# Side-chain preferences of an antibody Fv modelled against a RuvB domain

The starting design was an antibody Fv with no reliably predicted position on its target, the Holliday junction DNA helicase RuvB C-terminal domain-containing protein from the Terrabacteria group. All structures and binding effects described here were computed, not measured.

Target sequence: RGTPRIANRLLRRVRDFAQVRGEGGITLPLAVEALERLQVDRLGLDHIDHKLLLAIIEKFAGGPVGLETMAAVIGEEAQTIEEVYEPYLLQIGLLQRTPRGRVVTPAAYAHFEMEVPKR

Starting design: VH: QVQLVQSGAEVKKPGSSVKVSCKASGFTSFGDYINWVRQAPGQGLEYLGIINLYFGVANYNEKFKGRVTITADKSTSTAYMELSSLRSEDTAVYYCARQNLLSFLGEGAFDVWGQGTMVTVSS VL: DVVMTQSPLSLPVTLGQPASISCRSSQSLLDSNGYNLLYWFQQRPGQSPRRLIYQASNRASGVPDRFSGSGSGTDFTLKISRVEAEDVGVYYCMQTLKPKRTFGQGTKLEIK

In silico complex, binder last:
Amino acid sequence: RGTPRIANRLLRRVRDFAQVRGEGGITLPLAVEALERLQVDRLGLDHIDHKLLLAIIEKFAGGPVGLETMAAVIGEEAQTIEEVYEPYLLQIGLLQRTPRGRVVTPAAYAHFEMEVPKR
Amino acid sequence: QVQLVQSGAEVKKPGSSVKVSCKASGFTSFGDYINWVRQAPGQGLEYLGIINLYFGVANYNEKFKGRVTITADKSTSTAYMELSSLRSEDTAVYYCARQNLLSFLGEGAFDVWGQGTMVTVSS
Amino acid sequence: DVVMTQSPLSLPVTLGQPASISCRSSQSLLDSNGYNLLYWFQQRPGQSPRRLIYQASNRASGVPDRFSGSGSGTDFTLKISRVEAEDVGVYYCMQTLKPKRTFGQGTKLEIK
Repeated sequence: RGTPRIANRLLRRVRDFAQVRGEGGITLPLAVEALERLQVDRLGLDHIDHKLLLAIIEKFAGGPVGLETMAAVIGEEAQTIEEVYEPYLLQIGLLQRTPRGRVVTPAAYAHFEMEVPKR
Repeated sequence: QVQLVQSGAEVKKPGSSVKVSCKASGFTSFGDYINWVRQAPGQGLEYLGIINLYFGVANYNEKFKGRVTITADKSTSTAYMELSSLRSEDTAVYYCARQNLLSFLGEGAFDVWGQGTMVTVSS
Repeated sequence: DVVMTQSPLSLPVTLGQPASISCRSSQSLLDSNGYNLLYWFQQRPGQSPRRLIYQASNRASGVPDRFSGSGSGTDFTLKISRVEAEDVGVYYCMQTLKPKRTFGQGTKLEIK
């Protein structure tokens, strides 16, 4: 994909896959296998990233929603969401923070092939 | 192993309703959606709607305005499609098909289909 | 609605010969990331549809390499390099650019 941030996320996922299999380097065949087996999408989002974004979309009409409410709905610790998952989603523009909470952006809807809710 | 298994064939009278089930196995729960599609005898494919298996939120083709209800039971990983006020033109094979949003190249779209459920509406 | 138009609707082919099916959409199927949201399905007699091609040109797992997809924007083609007896059935294109998925009318492939 076109941006360094997305490429770095995918590279980390592929490297982690290679380490689990006991291989020291990353080859093209290994990278292809890793992408097929790690269940990440074209932006490098994994199942937790999807759980977080889709919960906001499906249960809260895209937000705003508070961190503690998100944590309760998806079954993750608020600190883990805020420190591990949220920074990347903010960086690539799928999520925004507002004074009233987190909001999913039109870019996230487009990524999931969904309609933005009508006003 | 990813599978969609649907309920058996049904024969219905006009004006009644039918509820078809689609049981999913081998699915991850959050990014998995079930599409519903039908095919009248000798005809093409027609889209009915979609549901998220985990969150239970559905969206519909407006053509079926008020007649189609799609639901899910996440404890059994089963989606249901109910069509009311049945007419003879609703005679069709009804299919469910997976949409998995967690895919790198879009390979999760309509990748798994149920076996189909024949619904015959006759007077 | 995005209208999907297939041609031909009936395609008799001699075994071992190539086949080509066209699908045209009423609007571009390119998404904002440059992917063509176009899919091809095969439905053998008496069976459920089976996905052949995703995103215009990617062959689905387990699909023979004699099947290939091409095209971009509004014009797409499914090719079978050498038709085999098992390829008999109806072929459909589908778009996912819009949430209301729409299908082509189908192309019935038959062996002469």

Numbering is sequential along each chain. Binder residues are marked heavy or light, and all others belong to the target.

## 1. Heavy L101G/L102V

The first mutant shortened two CDR-H3 leucines whose partners were unknown. Predicted affinity turned out lower, and the starting design remained the current lead. The mutant could not be placed reliably either, so no contacts explained the decline.

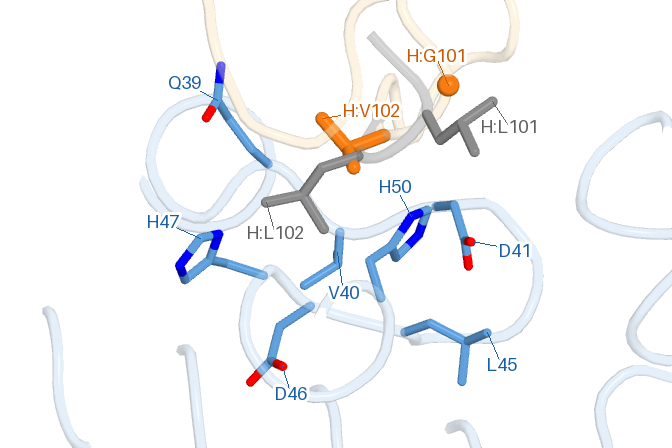
Heavy L101G/L102V near target Q39, V40 and H50, with old side chains in gray, new ones in orange and target residues in blue. Throughout, dashed lines are the polar contacts of just the one model drawn; some don't hold up in repeat predictions, and the text doesn't count them.

## 2. Light N33Q/R101K

Neither light N33 in CDR-L1 nor light R101 in CDR-L3 had assignable contacts. Following both mutations, the binder was predicted to bind more strongly and became the current lead. It now had a defined pose, in which light K101 formed a salt bridge with E113 and light Q33 grazed R1, G2, I6 and L43. The salt bridge may have anchored the complex, although neither mutation was tested alone.

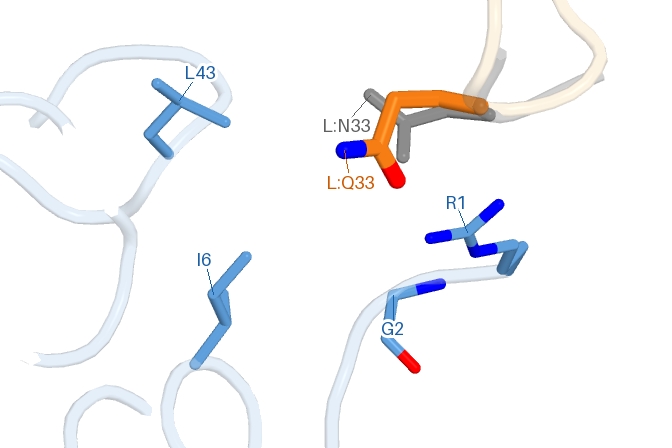
Light N33Q near target R1, G2, I6 and L43.

## 3. Heavy Y33K/L102F

Heavy Y33 in CDR-H1 hydrogen-bonded to the F112 backbone and rested against M114, while heavy L102 contacted Q39, V40, D46, H47 and H50. Replacing both likely disfavored complex formation, and the pair was dropped. The pose became uncertain, perhaps through loss of the tyrosine's contacts, crowding by phenylalanine, or both.

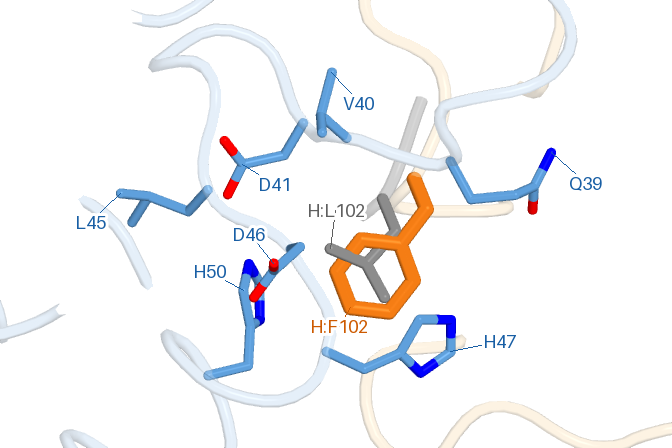
Heavy L102F near target Q39, V40, D46, H47 and H50.

## 4. Heavy F30W

Heavy F30 in CDR-H1 lay against K51. With tryptophan there, computed affinity was essentially unchanged, and the current lead stayed. The larger ring met Q39, D46, H47 and H50, but heavy Y33 and heavy N59 lost their hydrogen bonds to the target backbone. Gains and losses may have cancelled.

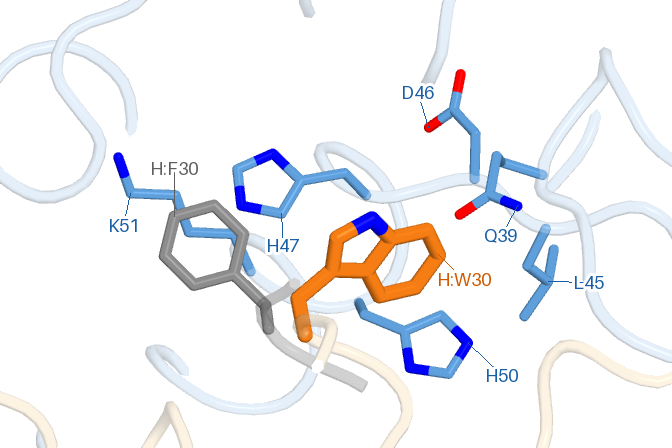
Heavy F30W near target Q39, D46, H47, H50 and K51.

## 5. Heavy N59E

Heavy N59 in CDR-H2 hydrogen-bonded to the E113 backbone and touched M114. With glutamate in its place, the binder was predicted to bind far more weakly, and asparagine was retained. No dependable pose remained. Glutamate probably suffered repulsion from E113 and E115, and its carboxylate cannot donate a hydrogen bond as an amide can.

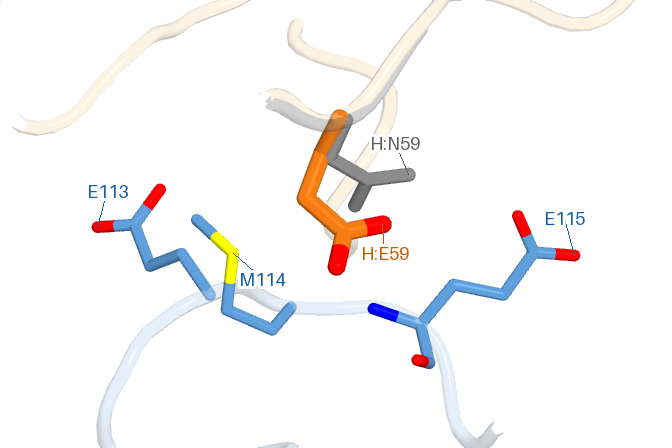
Heavy N59E near target E113, M114 and E115.

## 6. Heavy L102I

Heavy L102 spanned Q39, V40, D46, H47 and H50. Its mutation to isoleucine likely favored complex formation and was carried forward. Heavy I102 settled against Q39, V40 and D41, while heavy F30 gained contacts with Q39, D46 and H50. Branching nearer the backbone may have made room for that ring, outweighing the loss of backbone hydrogen bonds from heavy S103 and heavy F104 to V40.

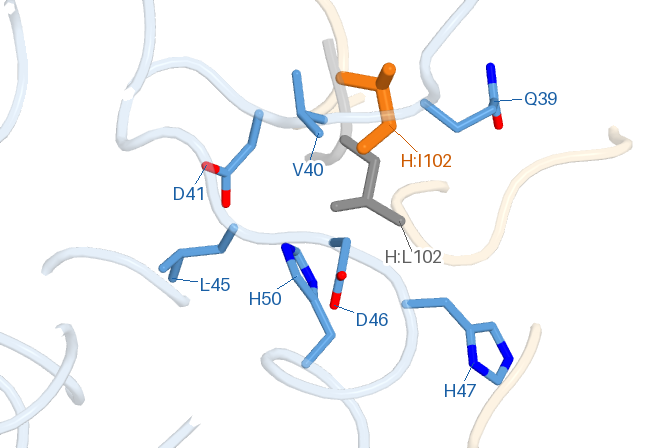
Heavy L102I near target Q39, V40, D41, D46 and H50.

## 7. Heavy Q99S/light Q33D

Heavy Q99 in CDR-H3 hydrogen-bonded to E113, and light Q33 only brushed I6, R42 and L43. Modelled affinity following the two mutations turned out higher, making this mutant the current lead. Light D33 formed a salt bridge with R42. Heavy S99 scarcely reached E113, which gained packing from heavy L101 and a backbone hydrogen bond with light K101. Either the new charge pair or the rearrangement around E113 could have been responsible.

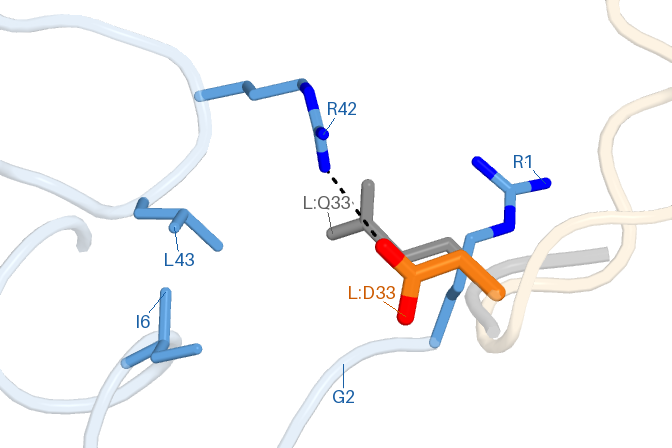
Light Q33D near target I6, R42 and L43.

## 8. Heavy I102V

In the current lead, heavy I102 leaned on Q39. With valine, the binder was expected to bind about as strongly as before, and isoleucine was kept. Heavy V102 contacted D41 instead, suggesting that either β-branched side chain suited this loop. The decline in the first mutant may therefore have owed more to its glycine, although the background differed.

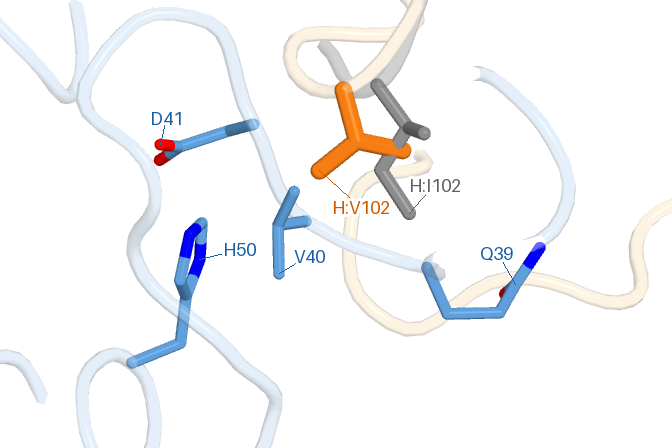
Heavy I102V near target Q39, V40, D41 and H50.

## 9. Heavy F104R/light Y35D

Heavy F104 in CDR-H3 rested on L35, whereas light Y35 in CDR-L1 had no persistent partner. The two mutations likely left complex formation largely unaffected and were not retained. Heavy R104 hydrogen-bonded to the L35 backbone, and light D35 likewise found no lasting contact. A polar interaction may have compensated for lost packing, but the individual effects were unresolved.

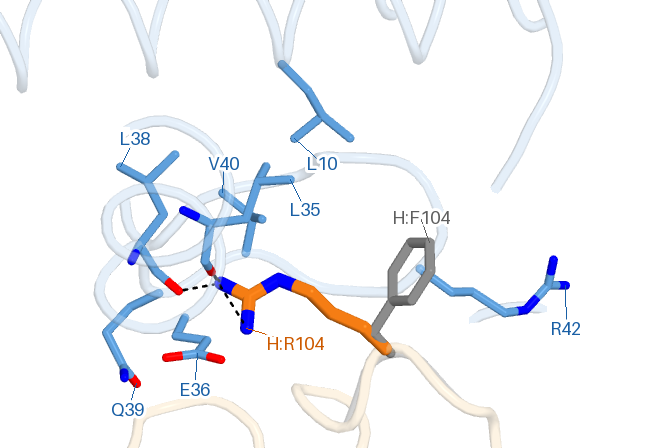
Heavy F104R near target L35, E36 and V40.

## 10. Heavy V57F

Heavy V57 in CDR-H2 sat among L54, E58 and M114. Predicted affinity with phenylalanine turned out far lower, so valine stayed. The ring still touched L54 and E58 but not M114, and heavy L101 lost its packing against E113. The site was probably too confined for an aromatic group, although these modest changes only partly explained so large a drop.

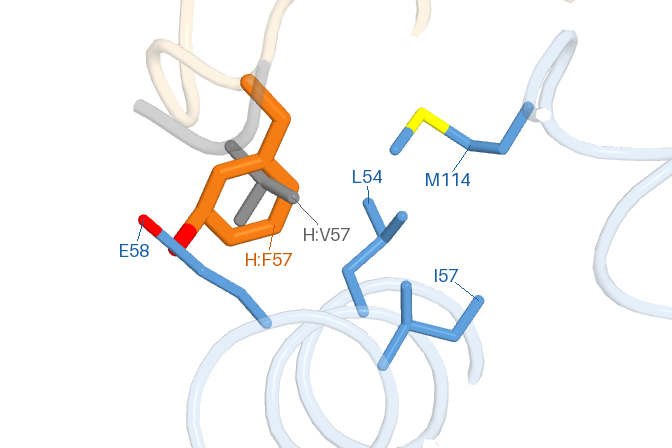
Heavy V57F near target L54, I57, E58 and M114.

## 11. Heavy F104I

Heavy F104, still against L35, was next changed alone. Following the mutation to isoleucine, the binder was computed to bind more strongly and became the current lead. Heavy I104 touched the same leucine, so the contacts did not explain the gain. A compact aliphatic group may simply have fitted this helix surface better.

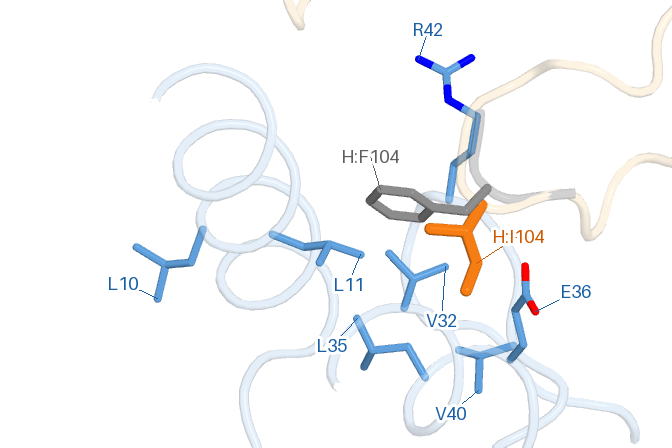
Heavy F104I near target L11, L35, E36 and V40.

## 12. Heavy Y33V

By this stage, heavy Y33 only skimmed H50, L54, F112 and M114. Valine likely made little difference to complex formation and was not adopted. It made no consistent target contact, which suggested that the tyrosine contributed little in this background.

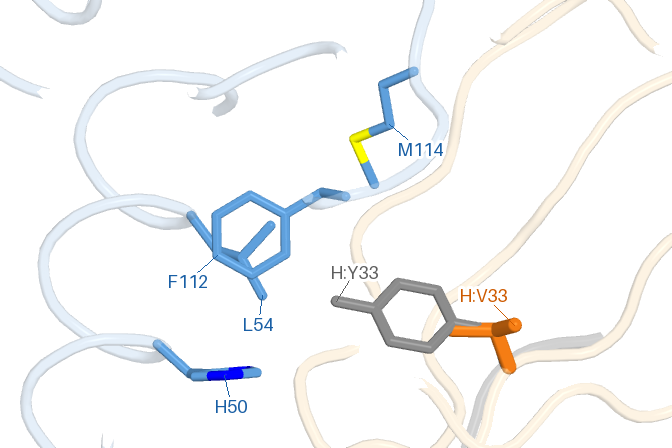
Heavy Y33V near target H50, L54, F112 and M114.

## 13. Heavy L101Y

Heavy L101 lay across F112 and E113. Computed affinity with tyrosine turned out much lower, and leucine was kept. Heavy Y101 packed against and hydrogen-bonded to E113, but the pose shifted. Heavy N52 lost L54, heavy F55 lost H47, and the hydrogen bond of heavy N59 moved from the E115 backbone to that of E113. The larger ring apparently displaced the binder at a cost that its new contacts could not repay.

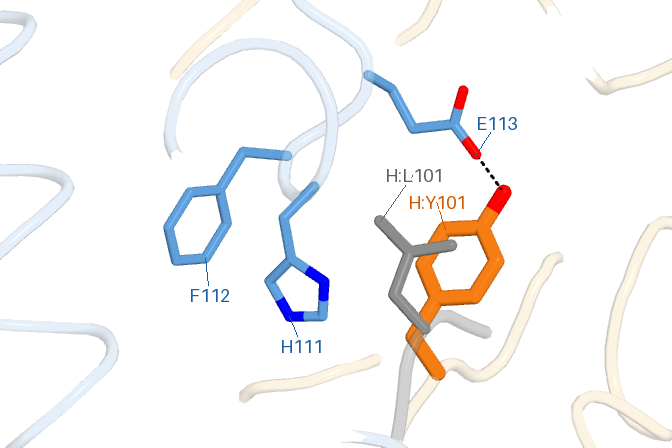
Heavy L101Y near target H111, F112 and E113.

## 14. Heavy I50L

Heavy I50 in CDR-H2 made only glancing contact with F112, E113 and M114. With leucine, the binder was predicted to bind about as strongly as before, and the current lead stood. Heavy L50 was equally peripheral, which probably explained the tolerance. Added contacts from heavy I102 to Q39 and V40 brought no evident benefit.

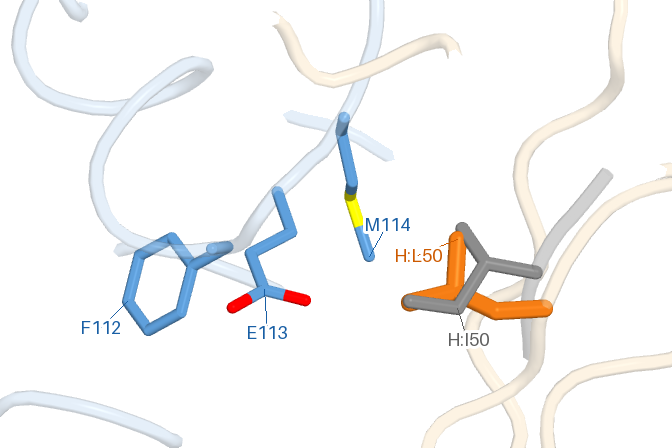
Heavy I50L near target F112, E113 and M114.

## 15. Heavy F30Y

Heavy F30 now covered Q39, D46, H47 and H50. Adding a hydroxyl likely left complex formation much as it was, and phenylalanine remained. Heavy Y30 hydrogen-bonded to the backbones of Q39 and H47 while packing against D46, H47 and H50. The new bonds may only have repaid the cost of removing water from the hydroxyl.

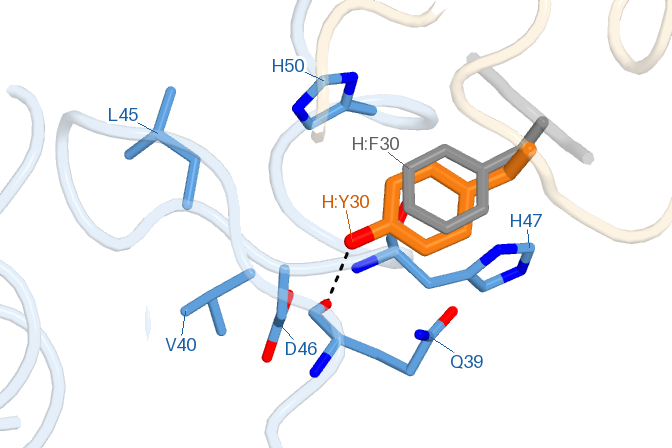
Heavy F30Y near target Q39, D46, H47 and H50.

## The final design and the target's preferences

Mutant 11 ranked best, with predicted binding far stronger than that of the starting design. It differed from the start by heavy Q99S/L102I/F104I and light N33D/R101K.

Final design: VH: QVQLVQSGAEVKKPGSSVKVSCKASGFTSFGDYINWVRQAPGQGLEYLGIINLYFGVANYNEKFKGRVTITADKSTSTAYMELSSLRSEDTAVYYCARSNLISILGEGAFDVWGQGTMVTVSS VL: DVVMTQSPLSLPVTLGQPASISCRSSQSLLDSDGYNLLYWFQQRPGQSPRRLIYQASNRASGVPDRFSGSGSGTDFTLKISRVEAEDVGVYYCMQTLKPKKTFGQGTKLEIK

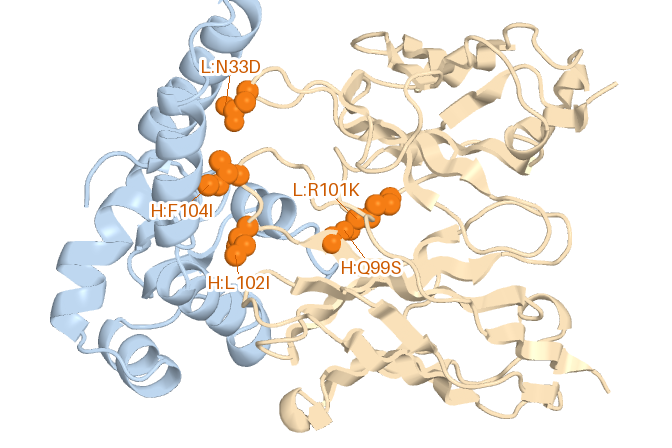
The final complex, with the target in pale blue, the binder in pale orange and side chains differing from the start as orange spheres.

The predictions favored hydrophobic packing by the heavy chain. Aromatic rings at heavy 30, 54 and 55 covered the helix bearing H47, H50, K51 and L54, and phenylalanine, tyrosine and tryptophan served similarly at heavy 30. Aliphatic residues were preferred elsewhere: valine at heavy 57 between L54 and M114, leucine at heavy 101 against F112 and E113, isoleucine or valine at heavy 102 beside D41, and isoleucine at heavy 104 on L35.

Around this packing, the favored designs matched the target's polar groups. Light D33 paired with R42 and light K101 with E113, although each arrived alongside another mutation, and a neutral amide at heavy 59 engaged the E115 backbone. Heavy 33 and heavy 50 tolerated the aliphatic replacements tried. The predictions argued most strongly against an acidic residue at heavy 59 and against aromatic bulk at heavy 57 or heavy 101.